# A minibinder for the helix and loop surface of CheY

The binder covers one helix and a neighbouring loop of the chemotaxis response regulator CheY from Oligoflexales. Hydrophobic side chains line the middle of this surface, and acidic ones border it.

Target sequence: MTEKKSLLIIDDEGDIAEILATLLEDEFECEYVVSGEEGLNKIQTNQYSAIITDLEMPDISGINIIKTVRENNDNIPIFISTGHDHAHPKVQTALSIGAQAALHKPFLDPDDLIATLKPHLG

Starting binder, 87 residues: DEEIRAYLERFRRKLEETLNPEDARSMERRAEYLLSAEPFSDDFLERMLAIMLKIARRRGLRVDAERLREALEELVDVFEEIRREAQ

Co-folded model of the target and the binder:
Amino acid sequence: MTEKKSLLIIDDEGDIAEILATLLEDEFECEYVVSGEEGLNKIQTNQYSAIITDLEMPDISGINIIKTVRENNDNIPIFISTGHDHAHPKVQTALSIGAQAALHKPFLDPDDLIATLKPHLG
Amino acid sequence: DEEIRAYLERFRRKLEETLNPEDARSMERRAEYLLSAEPFSDDFLERMLAIMLKIARRRGLRVDAERLREALEELVDVFEEIRREAQ
Repeated sequence: MTEKKSLLIIDDEGDIAEILATLLEDEFECEYVVSGEEGLNKIQTNQYSAIITDLEMPDISGINIIKTVRENNDNIPIFISTGHDHAHPKVQTALSIGAQAALHKPFLDPDDLIATLKPHLG
Repeated sequence: DEEIRAYLERFRRKLEETLNPEDARSMERRAEYLLSAEPFSDDFLERMLAIMLKIARRRGLRVDAERLREALEELVDVFEEIRREAQ
């Protein structure tokens, strides 16, 4: 009855982005793009409840996505999608500059993902 | 590695009975990714099947659920055996 919150998924590996969107579709309205440039474009032209960005993309890194969004005084929740451990320097850097949490690949269980996302979406 | 590729190829060929080669290969890639998760839960096959069926629906693919289950079951059994032997 109520509208689902919308998520933007940014991951240059389209297969992973599709699986993540599929896992979350019962709870969220998910859109995904396969480049950092497309991601930033969507953020500028649309309103999302949160962003999930991969850390390592060939055009624009996830860390640079976070920086760009925060420099525009946008407080939208940002989550990182990563194959790295939580202790990895890139993960820690992303969290230090404004990411709310990390989603660790591989993804199989929607309940784990939703439990991580929901507390930060208000 | 060679053993895993052979079973993934067999899975893809089973899908090709009803899907064009591009769609079958796409579904194979999704199966391969999902198998990278730890598959030790009792309901792993059911979760994998549910996700694969949702992906097929999103793409407009006509996939028979029972045939997909049978194909996935063979693949899951092999991957579980390989992982068990690696421990």

The target's helix presents Ile16, Ile19, Thr22 and Leu23 among the acidic Asp15, Glu18, Glu25 and Asp26, and its loop runs from Lys105 to Asp109. The binder meets them mainly with its second and third helices. All structures and binding outcomes here are predictions from modelled interfaces, not measurements. Each trial mutates the parent, the best binder up to that point.

## Trial 1: glycine in place of Arg30, valine in place of Phe44

Arg30, on the binder's second helix, forms salt bridges with the target's Asp15 and Glu18 and lies against Ile19. Phe44, on the third, rests on target Leu108. Predicted affinity is similar to the parent's, and the parent stays. Gly30 only grazes Ile19, while Val44 still reaches Leu108. Binder Ser26 and Arg59 pick up Asp15, which may offset the lost bridges.

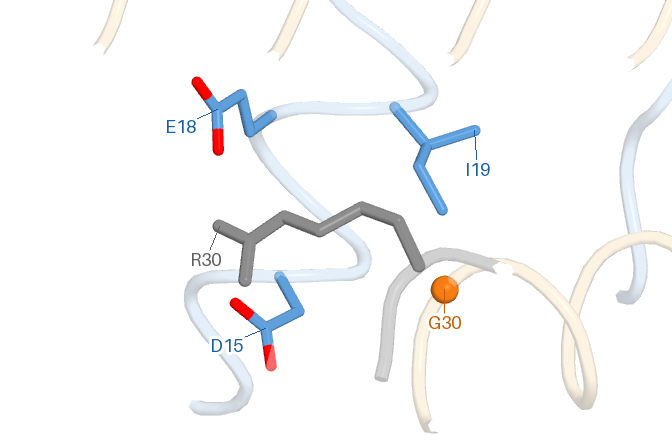
Glycine in place of Arg30 beside target Asp15, Glu18 and Ile19, with the old side chain gray, the new residue orange and the target blue. Only one of the repeated predictions is pictured each time, with dashes for its possible hydrogen bonds; the text counts only contacts that most of the models share.

## Trial 2: histidine in place of Tyr33, isoleucine in place of Arg47

Tyr33, on the second helix, sits against the target's Ile16, Ile19 and Pro106 and hydrogen-bonds to the Phe107 backbone. Arg47, on the third, pairs with target Asp109. The variant brings a predicted loss of affinity and is dropped. Its placement is uncertain, but histidine is smaller and more polar than tyrosine, and isoleucine cannot form a salt bridge.

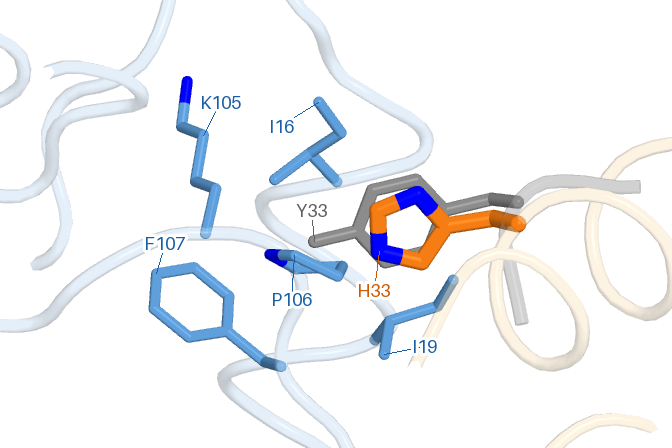
Histidine in place of Tyr33, with target Ile16, Ile19 and Lys105 to Phe107.

## Trial 3: glycine in place of Arg30, leucine in place of Arg59

Both arginines pair with the target's Glu18, Arg59 from the third helix, and Arg30 also with Asp15. It would seem that these mutations lower predicted affinity, so the parent stands. No reliable pose emerges. Gly30 is tolerated in trial 1, where Arg59 remains, so losing both partners of Glu18 may be the difficulty.

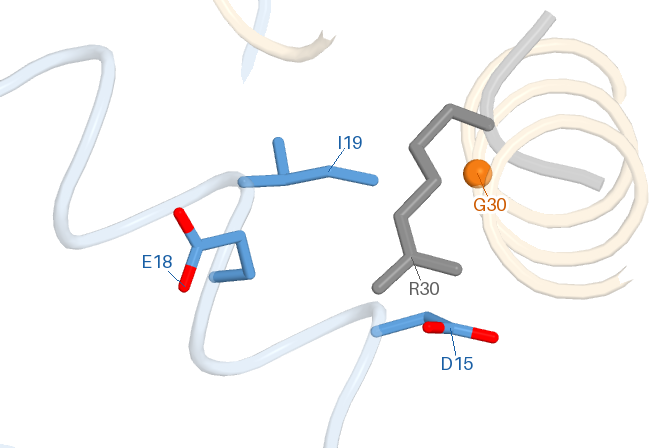
Glycine in place of Arg30, with target Asp15, Glu18 and Ile19.

## Trial 4: glutamate in place of Arg30, valine in place of Leu34

Arg30 bridges the target's Asp15 and Glu18, and Leu34, a turn further along, touches Ile19. What this variant does to predicted binding is reduce it sharply, and it is discarded. The model cannot place it with confidence. Glutamate would plausibly repel the target's acids, while valine is shorter than leucine and less suited to a helix.

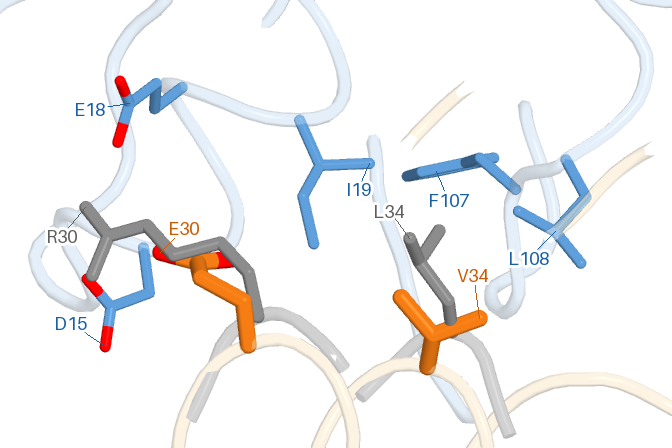
Glutamate in place of Arg30 and valine in place of Leu34, with target Asp15, Glu18, Ile19, Phe107 and Leu108.

## Trial 5: lysine in place of Arg29, glycine in place of Ile51

Arg29, on the second helix, pairs with the target's Asp15, and Ile51, on the third, leans on Leu23. The modelled complex is likely much looser than the parent's, and neither mutation is kept. The pose is unresolved. Lysine retains the charge, whereas glycine removes a hydrophobic side chain and may weaken the helix.

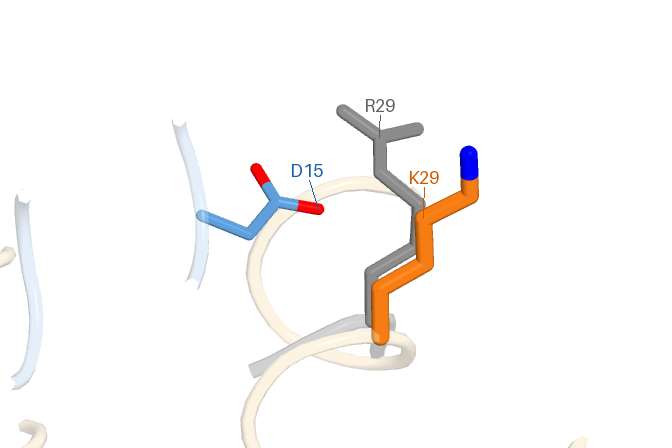
Lysine in place of Arg29 near target Asp15, laid onto the parent's pose.

## Trial 6: phenylalanine in place of Lys54, leucine in place of Arg59

Lys54, on the third helix, lies along the target's Thr22 and pairs with Asp26, while Arg59 pairs with Glu18. Predicted affinity is far below the parent's, and the parent stays. There is no dependable structure, but both mutations would leave target acids facing greasy side chains.

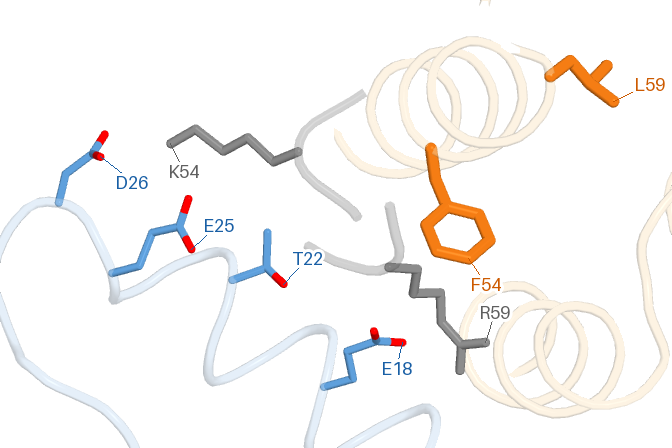
Phenylalanine in place of Lys54 and leucine in place of Arg59, laid onto the parent's pose with target Glu18, Thr22, Glu25 and Asp26.

## Trial 7: phenylalanine in place of Tyr33, leucine in place of Ile51

Tyr33 contacts the target's Ile16, Ile19, Pro106 and Phe107 backbone, and Ile51 touches Leu23. The variant brings a large predicted gain and becomes the parent.

Phe33 gives up the hydrogen bond but keeps the hydrophobic contacts and also nestles against target Lys105 and Phe107. Leu51 adds Thr22, and binder Ile55 now meets Glu18 and Ile19. Binder Lys54 trades Asp26 for Glu25. A closer nonpolar fit probably explains the gain, though neither mutation can take the credit alone.

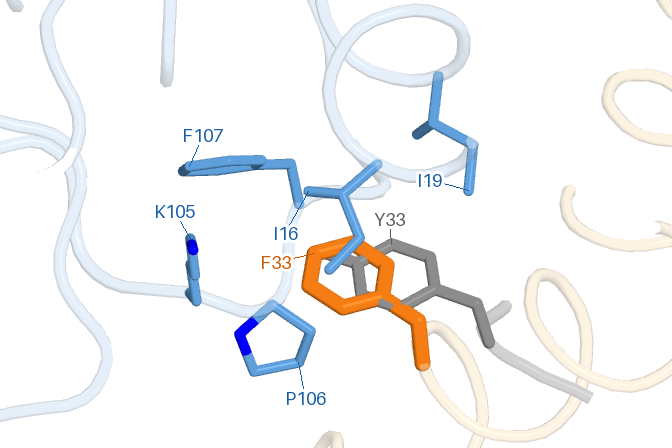
Phenylalanine in place of Tyr33, with target Ile16, Ile19 and Lys105 to Phe107.

## Trial 8: tyrosine in place of Phe33, leucine in place of Lys54

Phe33 spans the target's helix and loop, and Lys54 touches Thr22 and pairs with Glu25. These mutations seem to leave predicted affinity much lower, and both are dropped. With no trustworthy pose, the cause could be the restored hydroxyl, the lost charge or both.

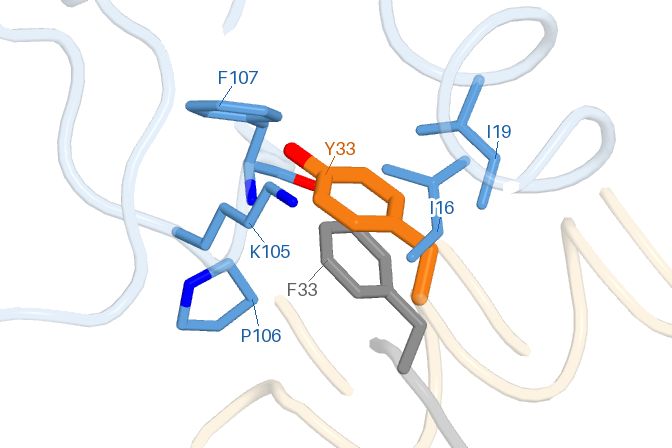
Tyrosine in place of Phe33, laid onto the parent's pose with target Ile16, Ile19 and Lys105 to Phe107.

## Trial 9: tryptophan in place of Ser36, phenylalanine in place of Ile55

Ser36, on the second helix, just brushes the target's Pro106. Ile55, on the third, fits against Glu18, Ile19 and Thr22. The effect on predicted binding is a steep reduction, so the parent remains. The variant's position is uncertain, and either bulky ring might hold the proteins apart.

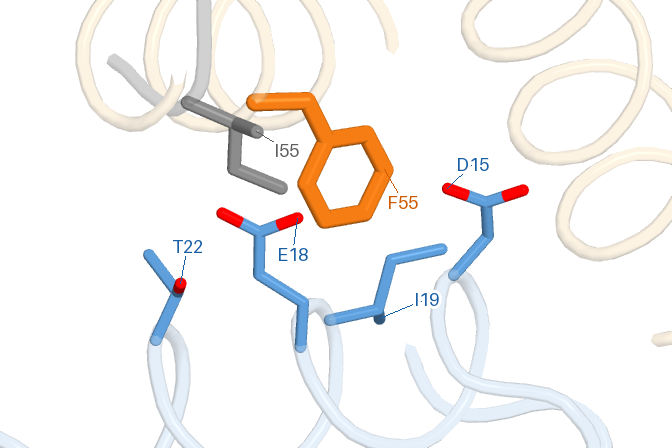
Phenylalanine in place of Ile55, laid onto the parent's pose with target Asp15, Glu18, Ile19 and Thr22.

## Trial 10: leucine in place of Phe33, histidine in place of Arg58

Phe33 reaches from the target's Ile16 and Ile19 to its loop. Arg58, on the third helix, hydrogen-bonds to target Thr22 and pairs with Glu25. The modelled complex is likely far looser, and the variant is set aside. Leu33 touches only Asp15 and Ile19, apparently too small to reach the loop as well. His58, usually uncharged, offers just a hydrogen bond to Glu25.

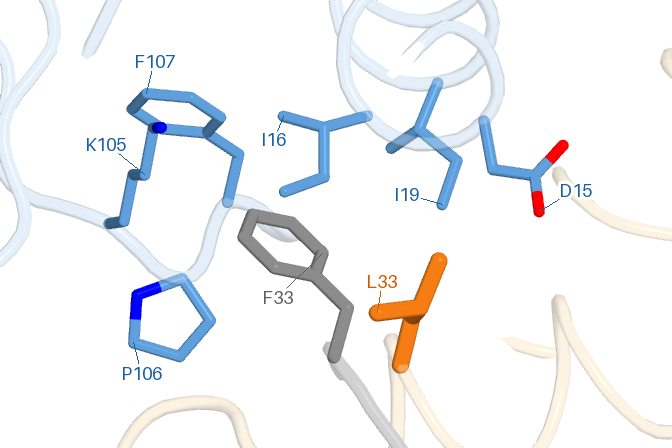
Leucine in place of Phe33, with target Asp15, Ile16, Ile19 and Lys105 to Phe107.

## Trial 11: lysine in place of Arg29, threonine in place of Leu51

Arg29 pairs with the target's Asp15, and Leu51 covers Thr22 and Leu23. Predicted affinity is much lower than the parent's, and neither mutation is kept. Lys29 scarcely reaches Asp15, Thr51 retains only Leu23, and binder Ile55 loses Glu18 and Ile19. The shorter side chains appear to cost both a salt bridge and hydrophobic fit.

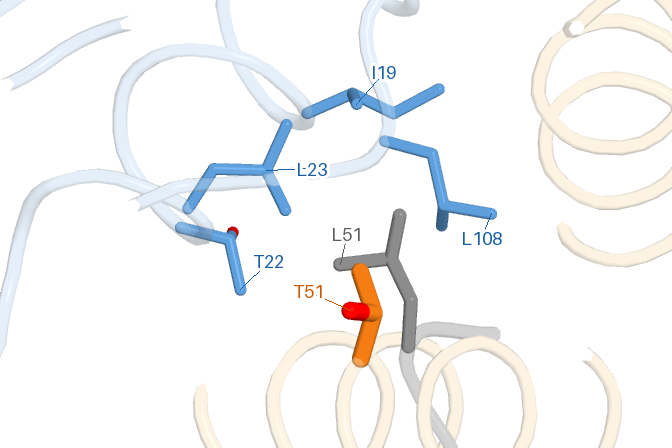
Threonine in place of Leu51, with target Ile19, Thr22, Leu23 and Leu108.

## Trial 12: lysine in place of Arg47, phenylalanine in place of Ile55

Arg47 lies against the target's Leu108 and pairs with Asp109, while Ile55 meets Glu18, Ile19 and Thr22. The variant brings a large predicted loss and is dropped. Lys47 preserves the arginine's contacts, but Phe55 keeps only Glu18. Binder Phe33 also loses Lys105 and Phe107, and Leu34 loses Ile19. The new ring may be disturbing the central fit, consistent with trial 9.

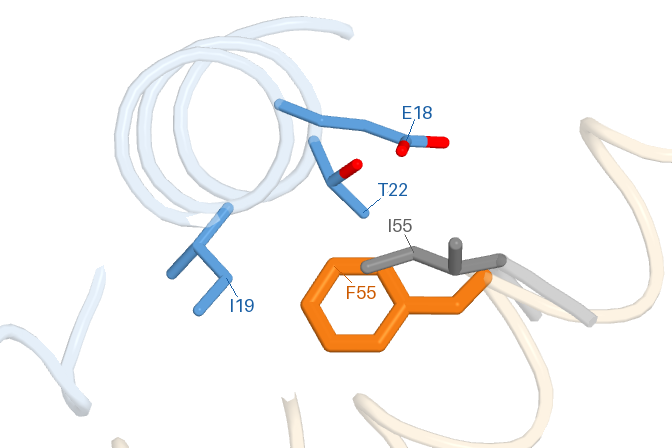
Phenylalanine in place of Ile55, with target Glu18, Ile19 and Thr22.

## Trial 13: glycine in place of Ala37, arginine in place of Lys54

Ala37, in a binder loop, grazes the target's Pro106. Lys54 touches Thr22 and pairs with Glu25. It would seem that these mutations raise predicted affinity, and the variant becomes the parent. Gly37 stays peripheral, while Arg54 keeps Thr22 and bridges both Glu25 and Asp26. Binder Leu51 also gains Ile19. Arginine's broad charged tip is a plausible cause, though glycine's share is unknown.

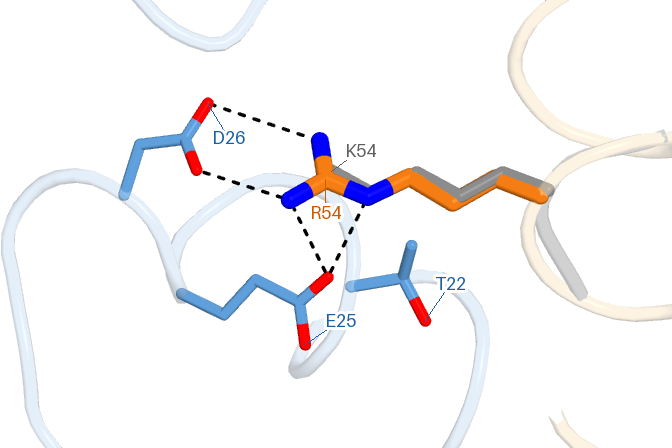
Arginine in place of Lys54, with target Thr22, Glu25 and Asp26.

## Trial 14: threonine in place of Arg47, lysine in place of Arg58

Arg47 engages the target's Leu108 and Asp109. Arg58 now bridges Glu18 and Glu25 and hydrogen-bonds to Thr22. The variant greatly reduces predicted binding, and the parent holds. No convincing pose is found. Lysine conserves the charge at 58, whereas threonine lacks both the charge and the length that suit Asp109.

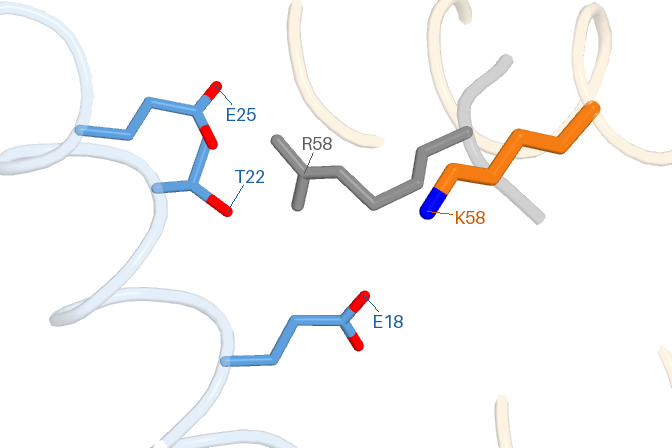
Lysine in place of Arg58, laid onto the parent's pose with target Glu18, Thr22 and Glu25.

## Trial 15: leucine in place of Phe33, phenylalanine in place of Leu51

Phe33 links the target's helix and loop, and Leu51 sits against Ile19, Thr22 and Leu23. The modelled complex is likely much looser, and the variant is discarded. Its pose is uncertain, but leucine may underfill one site while phenylalanine crowds the other.

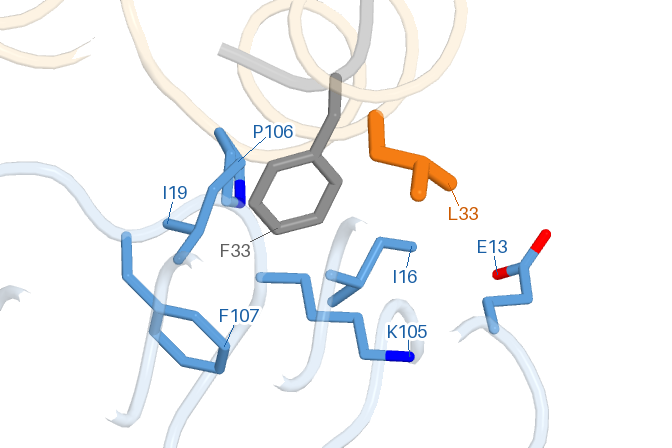
Leucine in place of Phe33, laid onto the parent's pose with target Glu13, Ile16, Ile19 and Lys105 to Phe107.

## Trial 16: lysine in place of Arg30, lysine in place of Arg58

Arg30 bridges the target's Asp15 and Glu18 and touches Ile19, while Arg58 engages Glu18, Thr22 and Glu25. Predicted affinity is higher than the parent's, and both mutations carry forward.

Lys30 keeps its bridges and lies closer along Glu18. Lys58 gives up Glu18 but retains Thr22 and settles against Glu25, and binder Arg29 nestles against Asp15. These small shifts do not fully explain the gain. That Lys58 is tolerated here does suggest Thr47 as the main liability in trial 14.

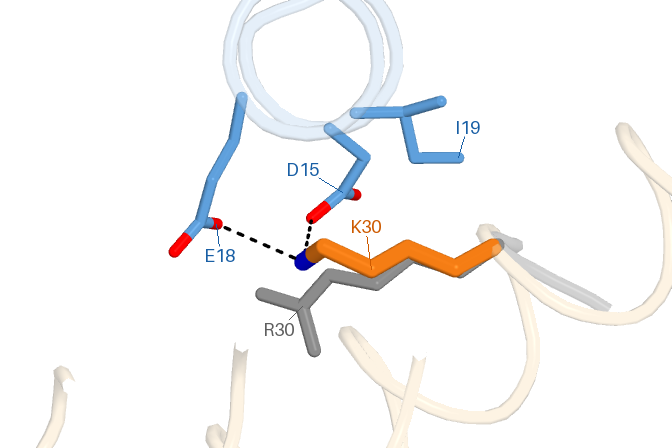
Lysine in place of Arg30, with target Asp15, Glu18 and Ile19.

## Trial 17: serine in place of Phe44, proline in place of Arg54

Phe44 rests on the target's Leu108, and Arg54 touches Thr22 and bridges Glu25 and Asp26. The variant brings a large predicted loss, and the parent stays. Ser44 hardly meets Leu108, Pro54 has no lasting target contact, and binder Lys58 loses its hydrogen bond to Thr22. Beyond removing a charge, proline probably distorts the third helix.

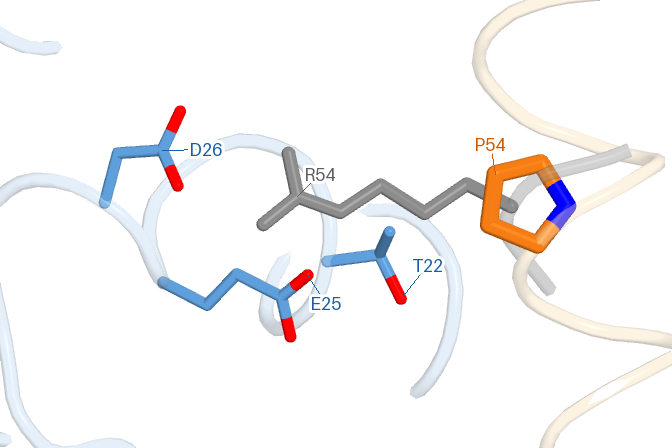
Proline in place of Arg54, with target Thr22, Glu25 and Asp26.

## The resulting design

The best design is the variant from trial 16, which carries Lys30, Phe33, Gly37, Leu51, Arg54 and Lys58. Its predicted binding is far stronger than the starting binder's, and its interface is modelled with confidence.

Final binder: DEEIRAYLERFRRKLEETLNPEDARSMERKAEFLLSGEPFSDDFLERMLALMLRIARKRGLRVDAERLREALEELVDVFEEIRREAQ

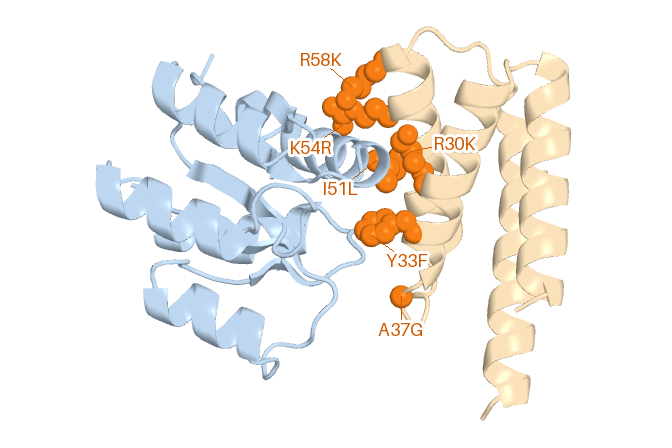
The whole final complex, with the target pale blue, the binder pale orange and the side chains that differ from the start as orange spheres.

## What this target wants from a binder

The predictions favor a closely fitted hydrophobic centre. On the binder, that means phenylalanine at 33 to span the target's Ile16, Ile19 and loop, and medium aliphatic side chains at 34, 51 and 55 around Ile19, Thr22 and Leu23. A nonpolar residue at 44 covers target Leu108.

Around that centre, they favor long, positive side chains. Binder Arg29, Lys30 and Arg59 serve the target's Asp15 and Glu18, Arg54 and Lys58 serve Glu25 and Asp26, and Arg47 serves Asp109. The choice between lysine and arginine appears to depend on the position.

The predictions argue against an acid at 30, uncharged residues at 47, 54, 58 or 59, smaller side chains at 33 or 51, aromatic rings at 51 or 55, and proline within the third helix. Because every trial pairs its mutations, each preference for a single position remains an inference.